# Exploring a minibinder for ThiS

The target is thiamine biosynthesis protein ThiS from Betaproteobacteria.

Target sequence: MKIRINNREQEISDQASLIEVVRLVRSTTADDPMLKAIRQRTGDDHISYLVNGKVVAPQEYETTPVKEGDEVRWIHPAFGG

Starting minibinder: QSRWKKFLDNLYNQVKDLGPENVDAIFERIGEAYLVYFGLSPEEKKKFYDYVEYLKKKHKEAKAQ

The two are predicted to dock like this:
Amino acid sequence: MKIRINNREQEISDQASLIEVVRLVRSTTADDPMLKAIRQRTGDDHISYLVNGKVVAPQEYETTPVKEGDEVRWIHPAFGG
Amino acid sequence: QSRWKKFLDNLYNQVKDLGPENVDAIFERIGEAYLVYFGLSPEEKKKFYDYVEYLKKKHKEAKAQ
């Protein structure tokens, strides 16, 4: 299925949950020194994910379905400065 | 202008169209990451938290209209 992630179209599995998007984002940001430091200090990268404008807590990534045409947004904790 | 204030203003501008519960959750999660990474003196940390509450209140008032 096709979804949008930060305004870019992305092809994902037809039976995906948000955790598949989270894994993709983690893979593409694996070398980010700020996210590595935050994860080392807290055990969490502190990225916020939204599905169709609604924030999804980490405990619900695996149980939040994603469907054709959904908009997923993620917010890097470093923007602004 | 302080780096943390600019950070919070930029975050607000990106999320201000969302509902209040979403903005609250984003500021809580992303704001704590900022404090973990950059650190602030106790005085500046209080100002940071006060400004977060100000932005949340401003957003709720804007959405109530």

All structures and binding effects described here are computed predictions rather than measurements.

## 1. L11V, R29K and F38L

Together, L11V, R29K and F38L are predicted to weaken binding greatly, and the starting design remains the current lead. No reliable bound arrangement emerges. Binder Leu11 and Phe38 only graze the target, whereas Arg29 forms salt bridges with target Asp44 and Asp45. Lysine keeps the charge but has fewer hydrogen-bond donors, making R29K a plausible, unproven culprit.

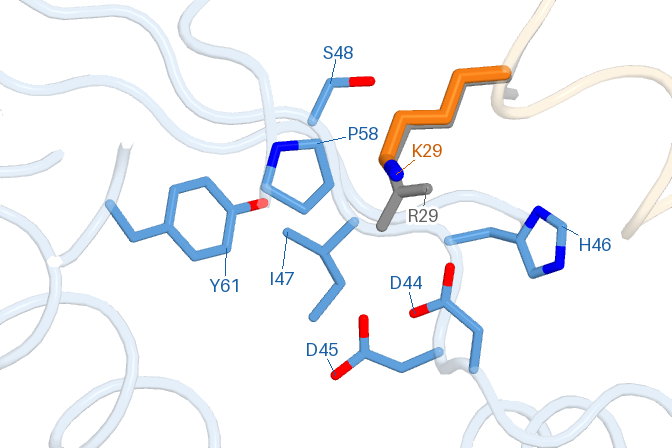
R29K near target Asp44, Asp45, His46 and Ile47, with the old side chain gray, the new one orange and target residues blue. In every panel, a dashed line is a polar contact in that particular model; the text counts only contacts that most of the models share.

## 2. R3F, K6M and Q14R

The combination of R3F, K6M and Q14R is predicted to be tolerated, without displacing the current lead. Binder positions 3 and 6 give up only glancing contacts. Arg14 trades packing against target Phe79 for contact with Gly81 and hydrogen bonds to that residue and Arg73. Binder Tyr37 loses its backbone hydrogen bond to target Arg41, so gains and losses may cancel.

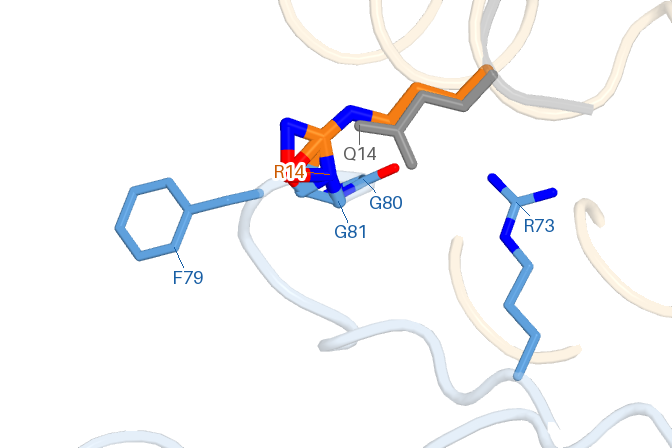
Q14R beside target Arg73, Phe79 and Gly81.

## 3. Q14N

Q14N is predicted to be harmless but no improvement, and is set aside. The shorter amide on the binder's first helix still rests against target Phe79, and its backbone now hydrogen-bonds to target Arg73. That added bond brings no evident benefit.

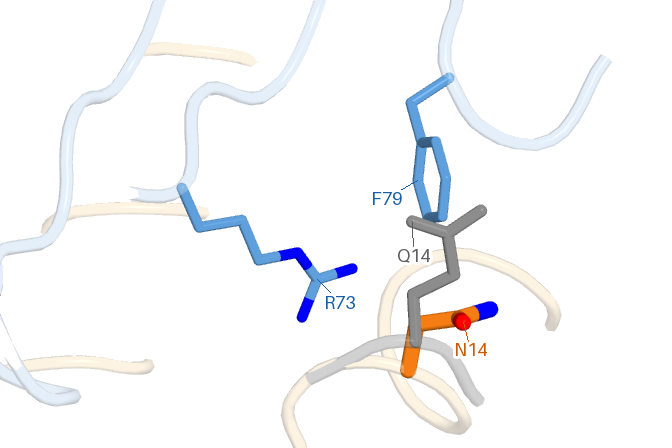
Q14N with target Arg73 and Phe79.

## 4. F7Q, N10T and I30M

For F7Q, N10T and I30M, the predicted effect is neutral, so the current lead stands. Binder Gln7 only brushes the target's C-terminal tail, where phenylalanine lay against Ala78, Phe79 and Gly80. Thr10 keeps the Gly80 contact, and Met30 shifts from target Ser48 toward Ile75 and His76 while retaining Pro77. A new salt bridge from binder Asp17 to target Arg73 may help offset the lost aromatic packing.

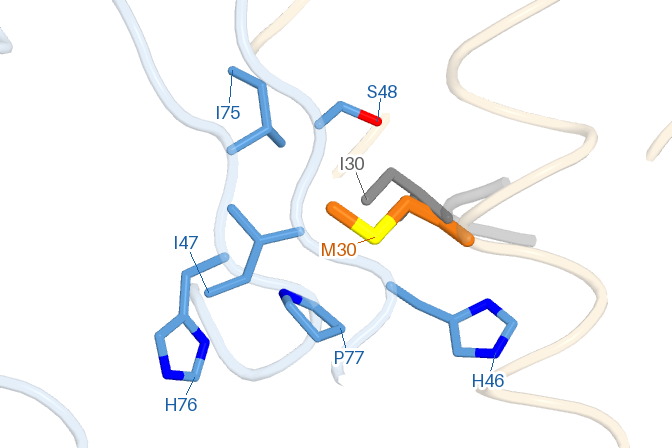
I30M among target Ser48, Ile75, His76 and Pro77.

## 5. Y37W

Y37W gives a poorer predicted binder and is dropped. Tyr37, on the binder's second helix, lies against target Met34, Ala37 and Ile38. Tryptophan keeps the first two and reaches Pro33, but loses Ile38 and the backbone hydrogen bond to Arg41. Mutant 2 tolerates losing that bond, so the larger ring's fit against the target helix seems the likelier problem.

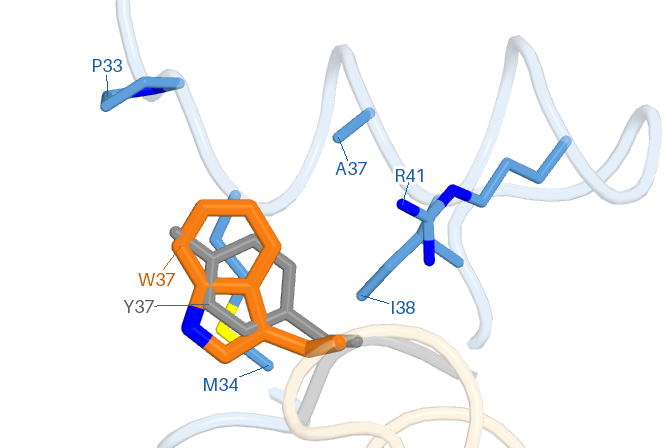
Y37W against target Pro33, Met34, Ala37, Ile38 and Arg41.

## 6. N22A, V52I and K60R

N22A, V52I and K60R leave predicted binding essentially unchanged and are not kept. Binder positions 52 and 60, on the third helix, make no lasting target contact. Alanine cannot reproduce Asn22's hydrogen bonds to the backbone of target Gly53 and Val55, which suggests that they are dispensable here.

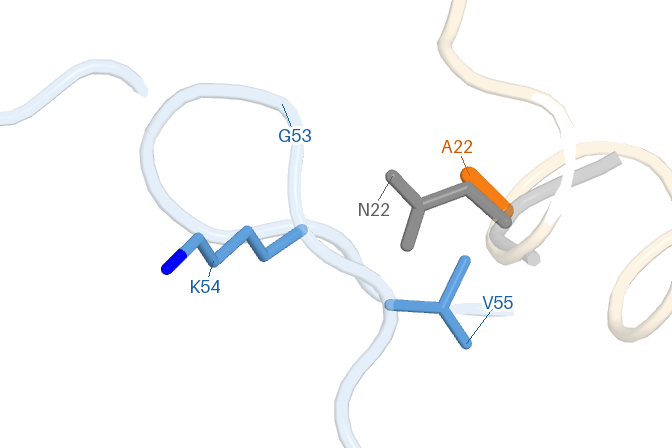
N22A near target Gly53, Lys54 and Val55.

## 7. N22H

N22H is predicted to be tolerated, and the current lead is unchanged. Histidine preserves the hydrogen bond to the backbone of target Val55, loses the one to Gly53 and leans on Lys54. With both a small residue and a polar ring accepted, binder position 22 appears fairly permissive.

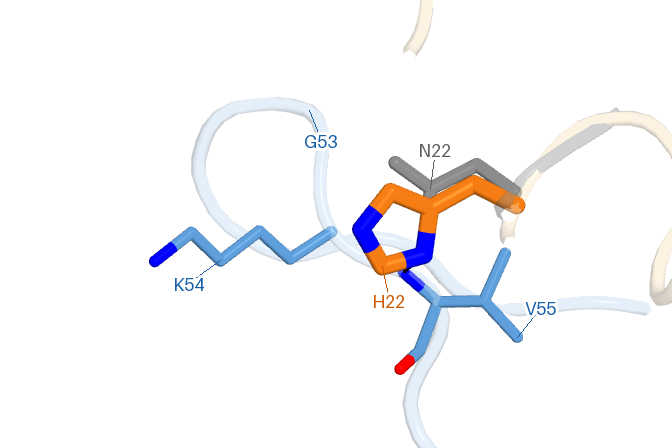
N22H alongside target Gly53, Lys54 and Val55.

## 8. Q14I, A33Q and Y37V

The set Q14I, A33Q and Y37V is predicted to be severely damaging and is discarded. The binder has no dependable placement, so explanations are tentative. Valine may be too short to cover the target helix as binder Tyr37 does, and glutamine may crowd Ala33's space beside target His46 and Pro77. Isoleucine at binder position 14 could also contribute.

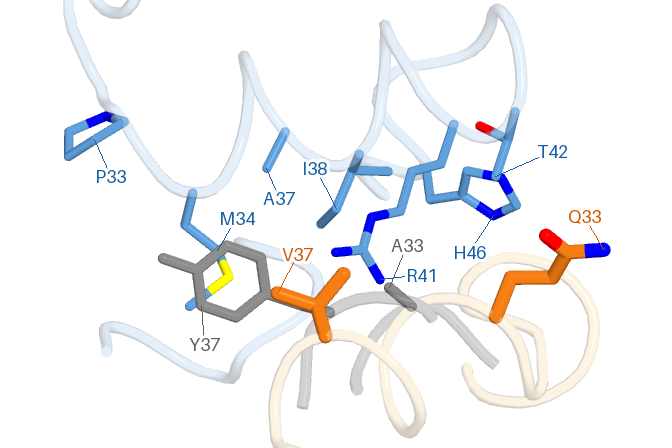
Y37V and A33Q near target Met34, Ile38, Arg41 and His46.

## 9. I26T

I26T is predicted to weaken binding and is not carried forward. Binder Ile26 sits against a hydrophobic patch formed by target Leu50, Val55 and Ile75. The smaller, more polar threonine loses Leu50 and only skims the other two. This patch apparently favors a well-fitted nonpolar side chain.

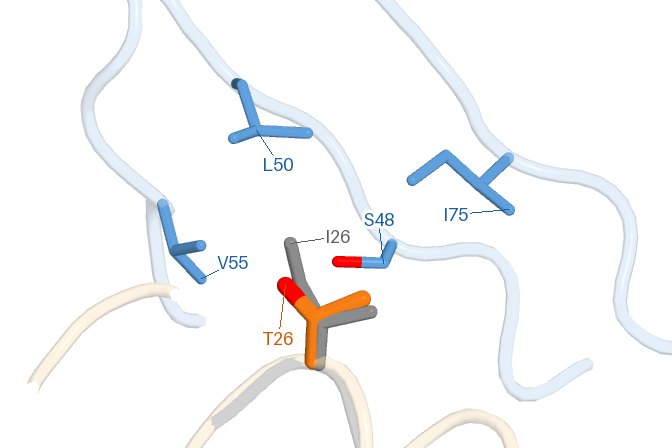
I26T facing target Leu50, Val55 and Ile75.

## 10. Q14R, A25G and I26F

With Q14R, A25G and I26F, the predicted effect is strongly negative, and the current lead stays. The complex cannot be modelled with confidence. Since mutant 2 accommodates Q14R, suspicion falls on the other replacements. Glycine removes binder Ala25's methyl contact with target Val55 and may loosen the helix, while phenylalanine may overfill Ile26's site.

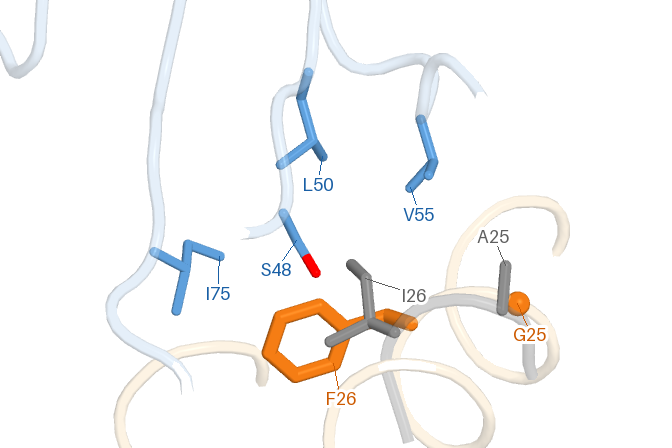
I26F and A25G by target Leu50, Val55 and Ile75.

## 11. N22A, I26L and Y37K

N22A, I26L and Y37K make a far poorer predicted binder, which is abandoned. Its position on the target is uncertain. N22A is tolerated in mutant 6, but leucine changes the branching at binder position 26, and lysine swaps Tyr37's ring for a positive charge near target Arg41. Either could disturb the packing.

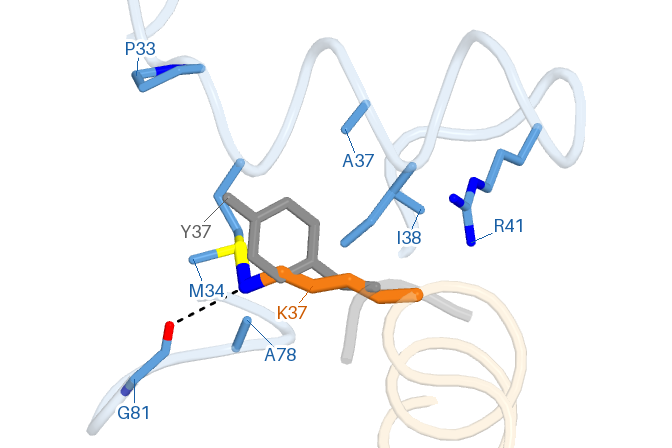
Y37K near target Met34, Ala37, Ile38 and Arg41.

## 12. R29S

R29S is predicted to be harmful, so arginine stays. Besides its salt bridges to target Asp44 and Asp45, binder Arg29 lies along His46 and Ile47 and hydrogen-bonds with both. Serine retains only faint contact with target His46 and Ser48. This acidic loop seems to reward arginine's reach and charge.

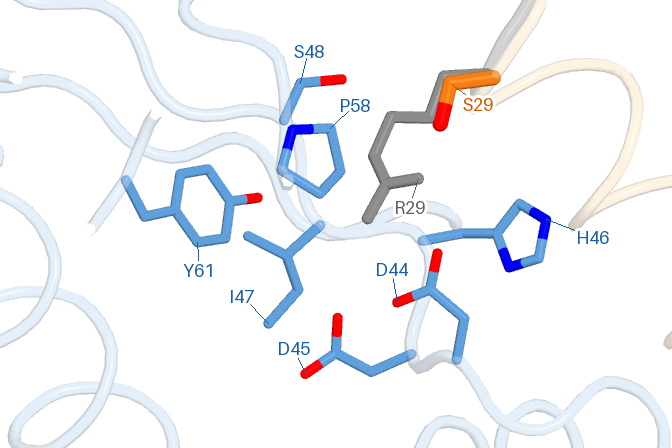
R29S at the target loop containing Asp44, Asp45, His46 and Ile47.

## 13. N22L, A25V and I30T

Combining N22L, A25V and I30T is predicted to weaken binding sharply, and none is retained. No trustworthy complex is available to explain why. Binder positions 22 and 25 both adjoin target Val55, and Ile30 meets Ser48 and Pro77. Valine and threonine are poor helix formers and together might unsettle the second helix.

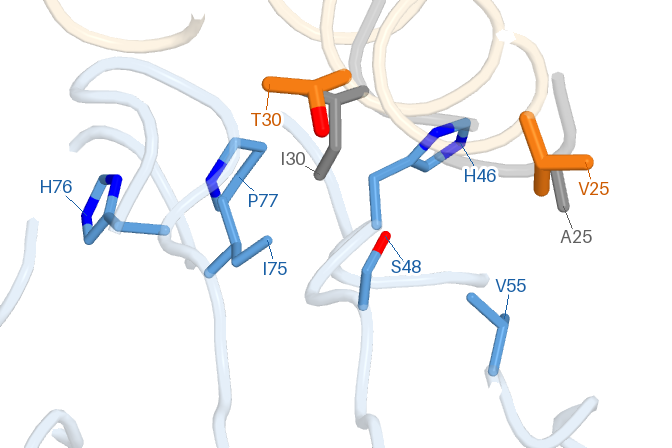
I30T and A25V near target Ser48, Val55 and Pro77.

## 14. D17E

D17E is predicted to strengthen binding, and this mutant becomes the current lead. Asp17, in the loop after the binder's first helix, has no persistent partner, while glutamate forms a salt bridge with target Arg73. Aspartate manages this in mutant 4, but the extra methylene probably makes the reach easier. Binder Phe7 also gains target Met34 and Gly81, and Ala33 gains Ile38.

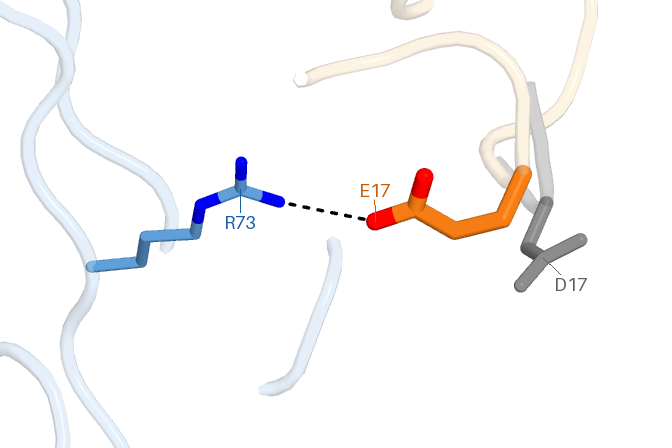
D17E with target Arg73.

## 15. F7H, I26S and E32L

Added to the current lead, F7H, I26S and E32L are predicted to be highly damaging and are rejected. The binding mode is unresolved. Serine removes binder Ile26's hydrophobic contact with target Val55, echoing mutant 9. Histidine makes binder position 7 more polar beside the target's tail, and leucine replaces Glu32 next to target His46. Their separate effects are unknown.

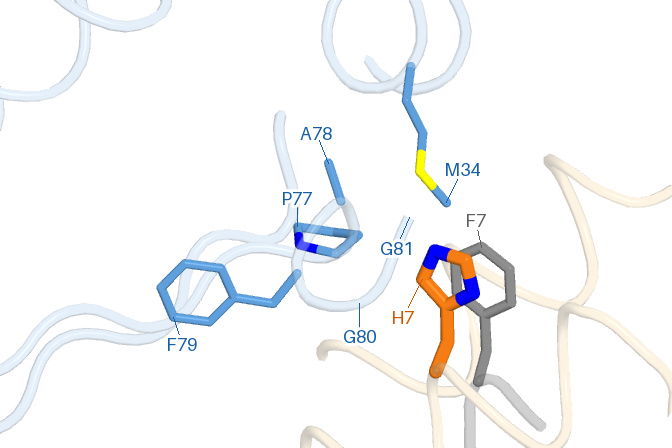
F7H beside target Met34, Ala78, Gly80 and Gly81.

## 16. A25R, A33G and Y34L

A25R, A33G and Y34L yield a better predicted binder, and all pass into the current lead. Binder Arg25 keeps the packing against target Val55 and adds a hydrogen bond to its backbone. Gly33 gives up alanine's packing, but its backbone hydrogen-bonds to target His46. Leu34 still touches target Met34 and Pro77, without tyrosine's hydrogen bond to the latter.

The binder's first helix also exchanges contacts with target Gly80 and Gly81 for Pro77 and Ile75. Smaller side chains may let the binder settle differently, although no single replacement can be credited.

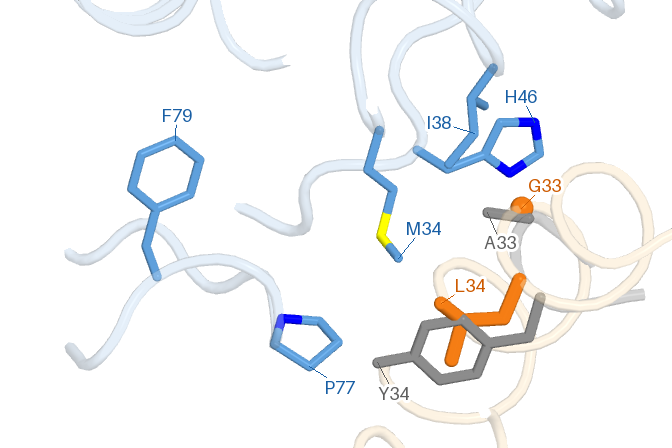
Y34L and A33G around target Met34, His46 and Pro77.

## 17. F7L, Q14N and I30A

F7L, Q14N and I30A are jointly predicted to be advantageous and join the current lead. Binder Leu7 meets target Ala78 instead of Met34 and Pro77. Asn14 keeps the backbone hydrogen bond to target Arg73 and rests on Phe79 rather than bonding to its backbone. Ala30 retains only target Pro77, while binder Ile26 regains Ile75.

Several contacts disappear, so the contacts alone do not explain the gain. Q14N by itself is neutral in the starting design, but its share here is unknown.

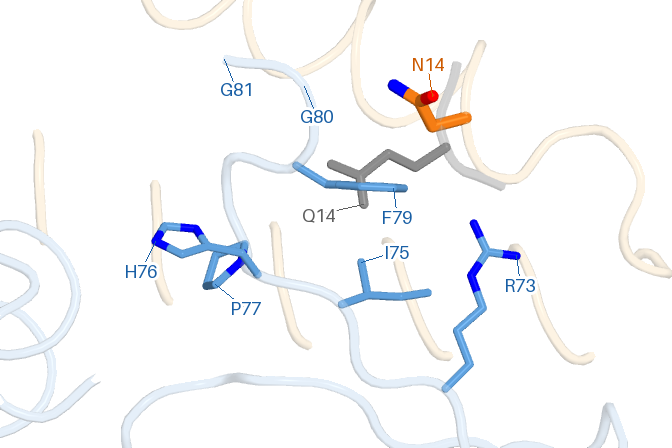
Q14N near target Arg73 and Phe79.

## 18. V15I

The predicted effect of V15I is negligible, and valine is kept. Binder Val15 lightly touches target Arg73, Ile75 and Phe79. Isoleucine's extra carbon brings firmer contact with Phe79, apparently too little to matter.

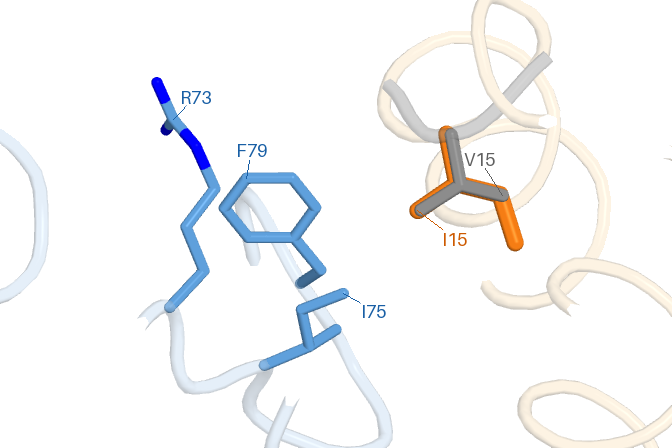
V15I next to target Arg73, Ile75 and Phe79.

## The final design

Mutant 17 is the best overall, carrying F7L, Q14N, D17E, A25R, I30A, A33G and Y34L. It is a far better predicted binder than the starting design, with a confidently modelled interface.

Final sequence: QSRWKKLLDNLYNNVKELGPENVDRIFERAGEGLLVYFGLSPEEKKKFYDYVEYLKKKHKEAKAQ

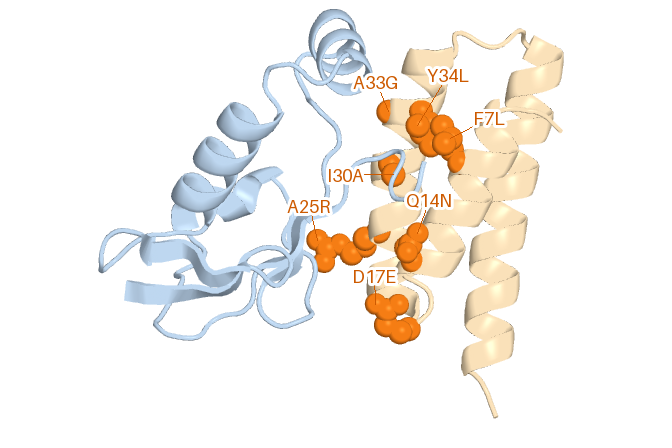
The whole final complex, with the target pale blue, the binder pale orange and side chains that differ from the start as orange spheres.

## What the predictions favor

The binder's second helix carries most of the interface, and single replacements support three anchors there. The predictions favor isoleucine at position 26 against target Val55 and Ile75, arginine at 29 for target Asp44 and Asp45, and tyrosine at 37 against target Met34, Ala37 and Ile38. Glutamate at binder position 17 adds a salt bridge to target Arg73.

With less certainty, because they arrive in groups, the predictions favor binder Arg25 at target Val55, small residues at 30 and 33 by target Pro77 and His46, leucines at 7 and 34 near target Ala78, and Asn14 beside target Phe79. Binder positions 14 and 22 accept several side chains, and extra contacts do not always improve predicted binding.

The replacements to avoid, on these predictions, are those that disturb the anchors: a small polar residue at binder position 26, a short uncharged one at 29, or a bulkier ring at 37.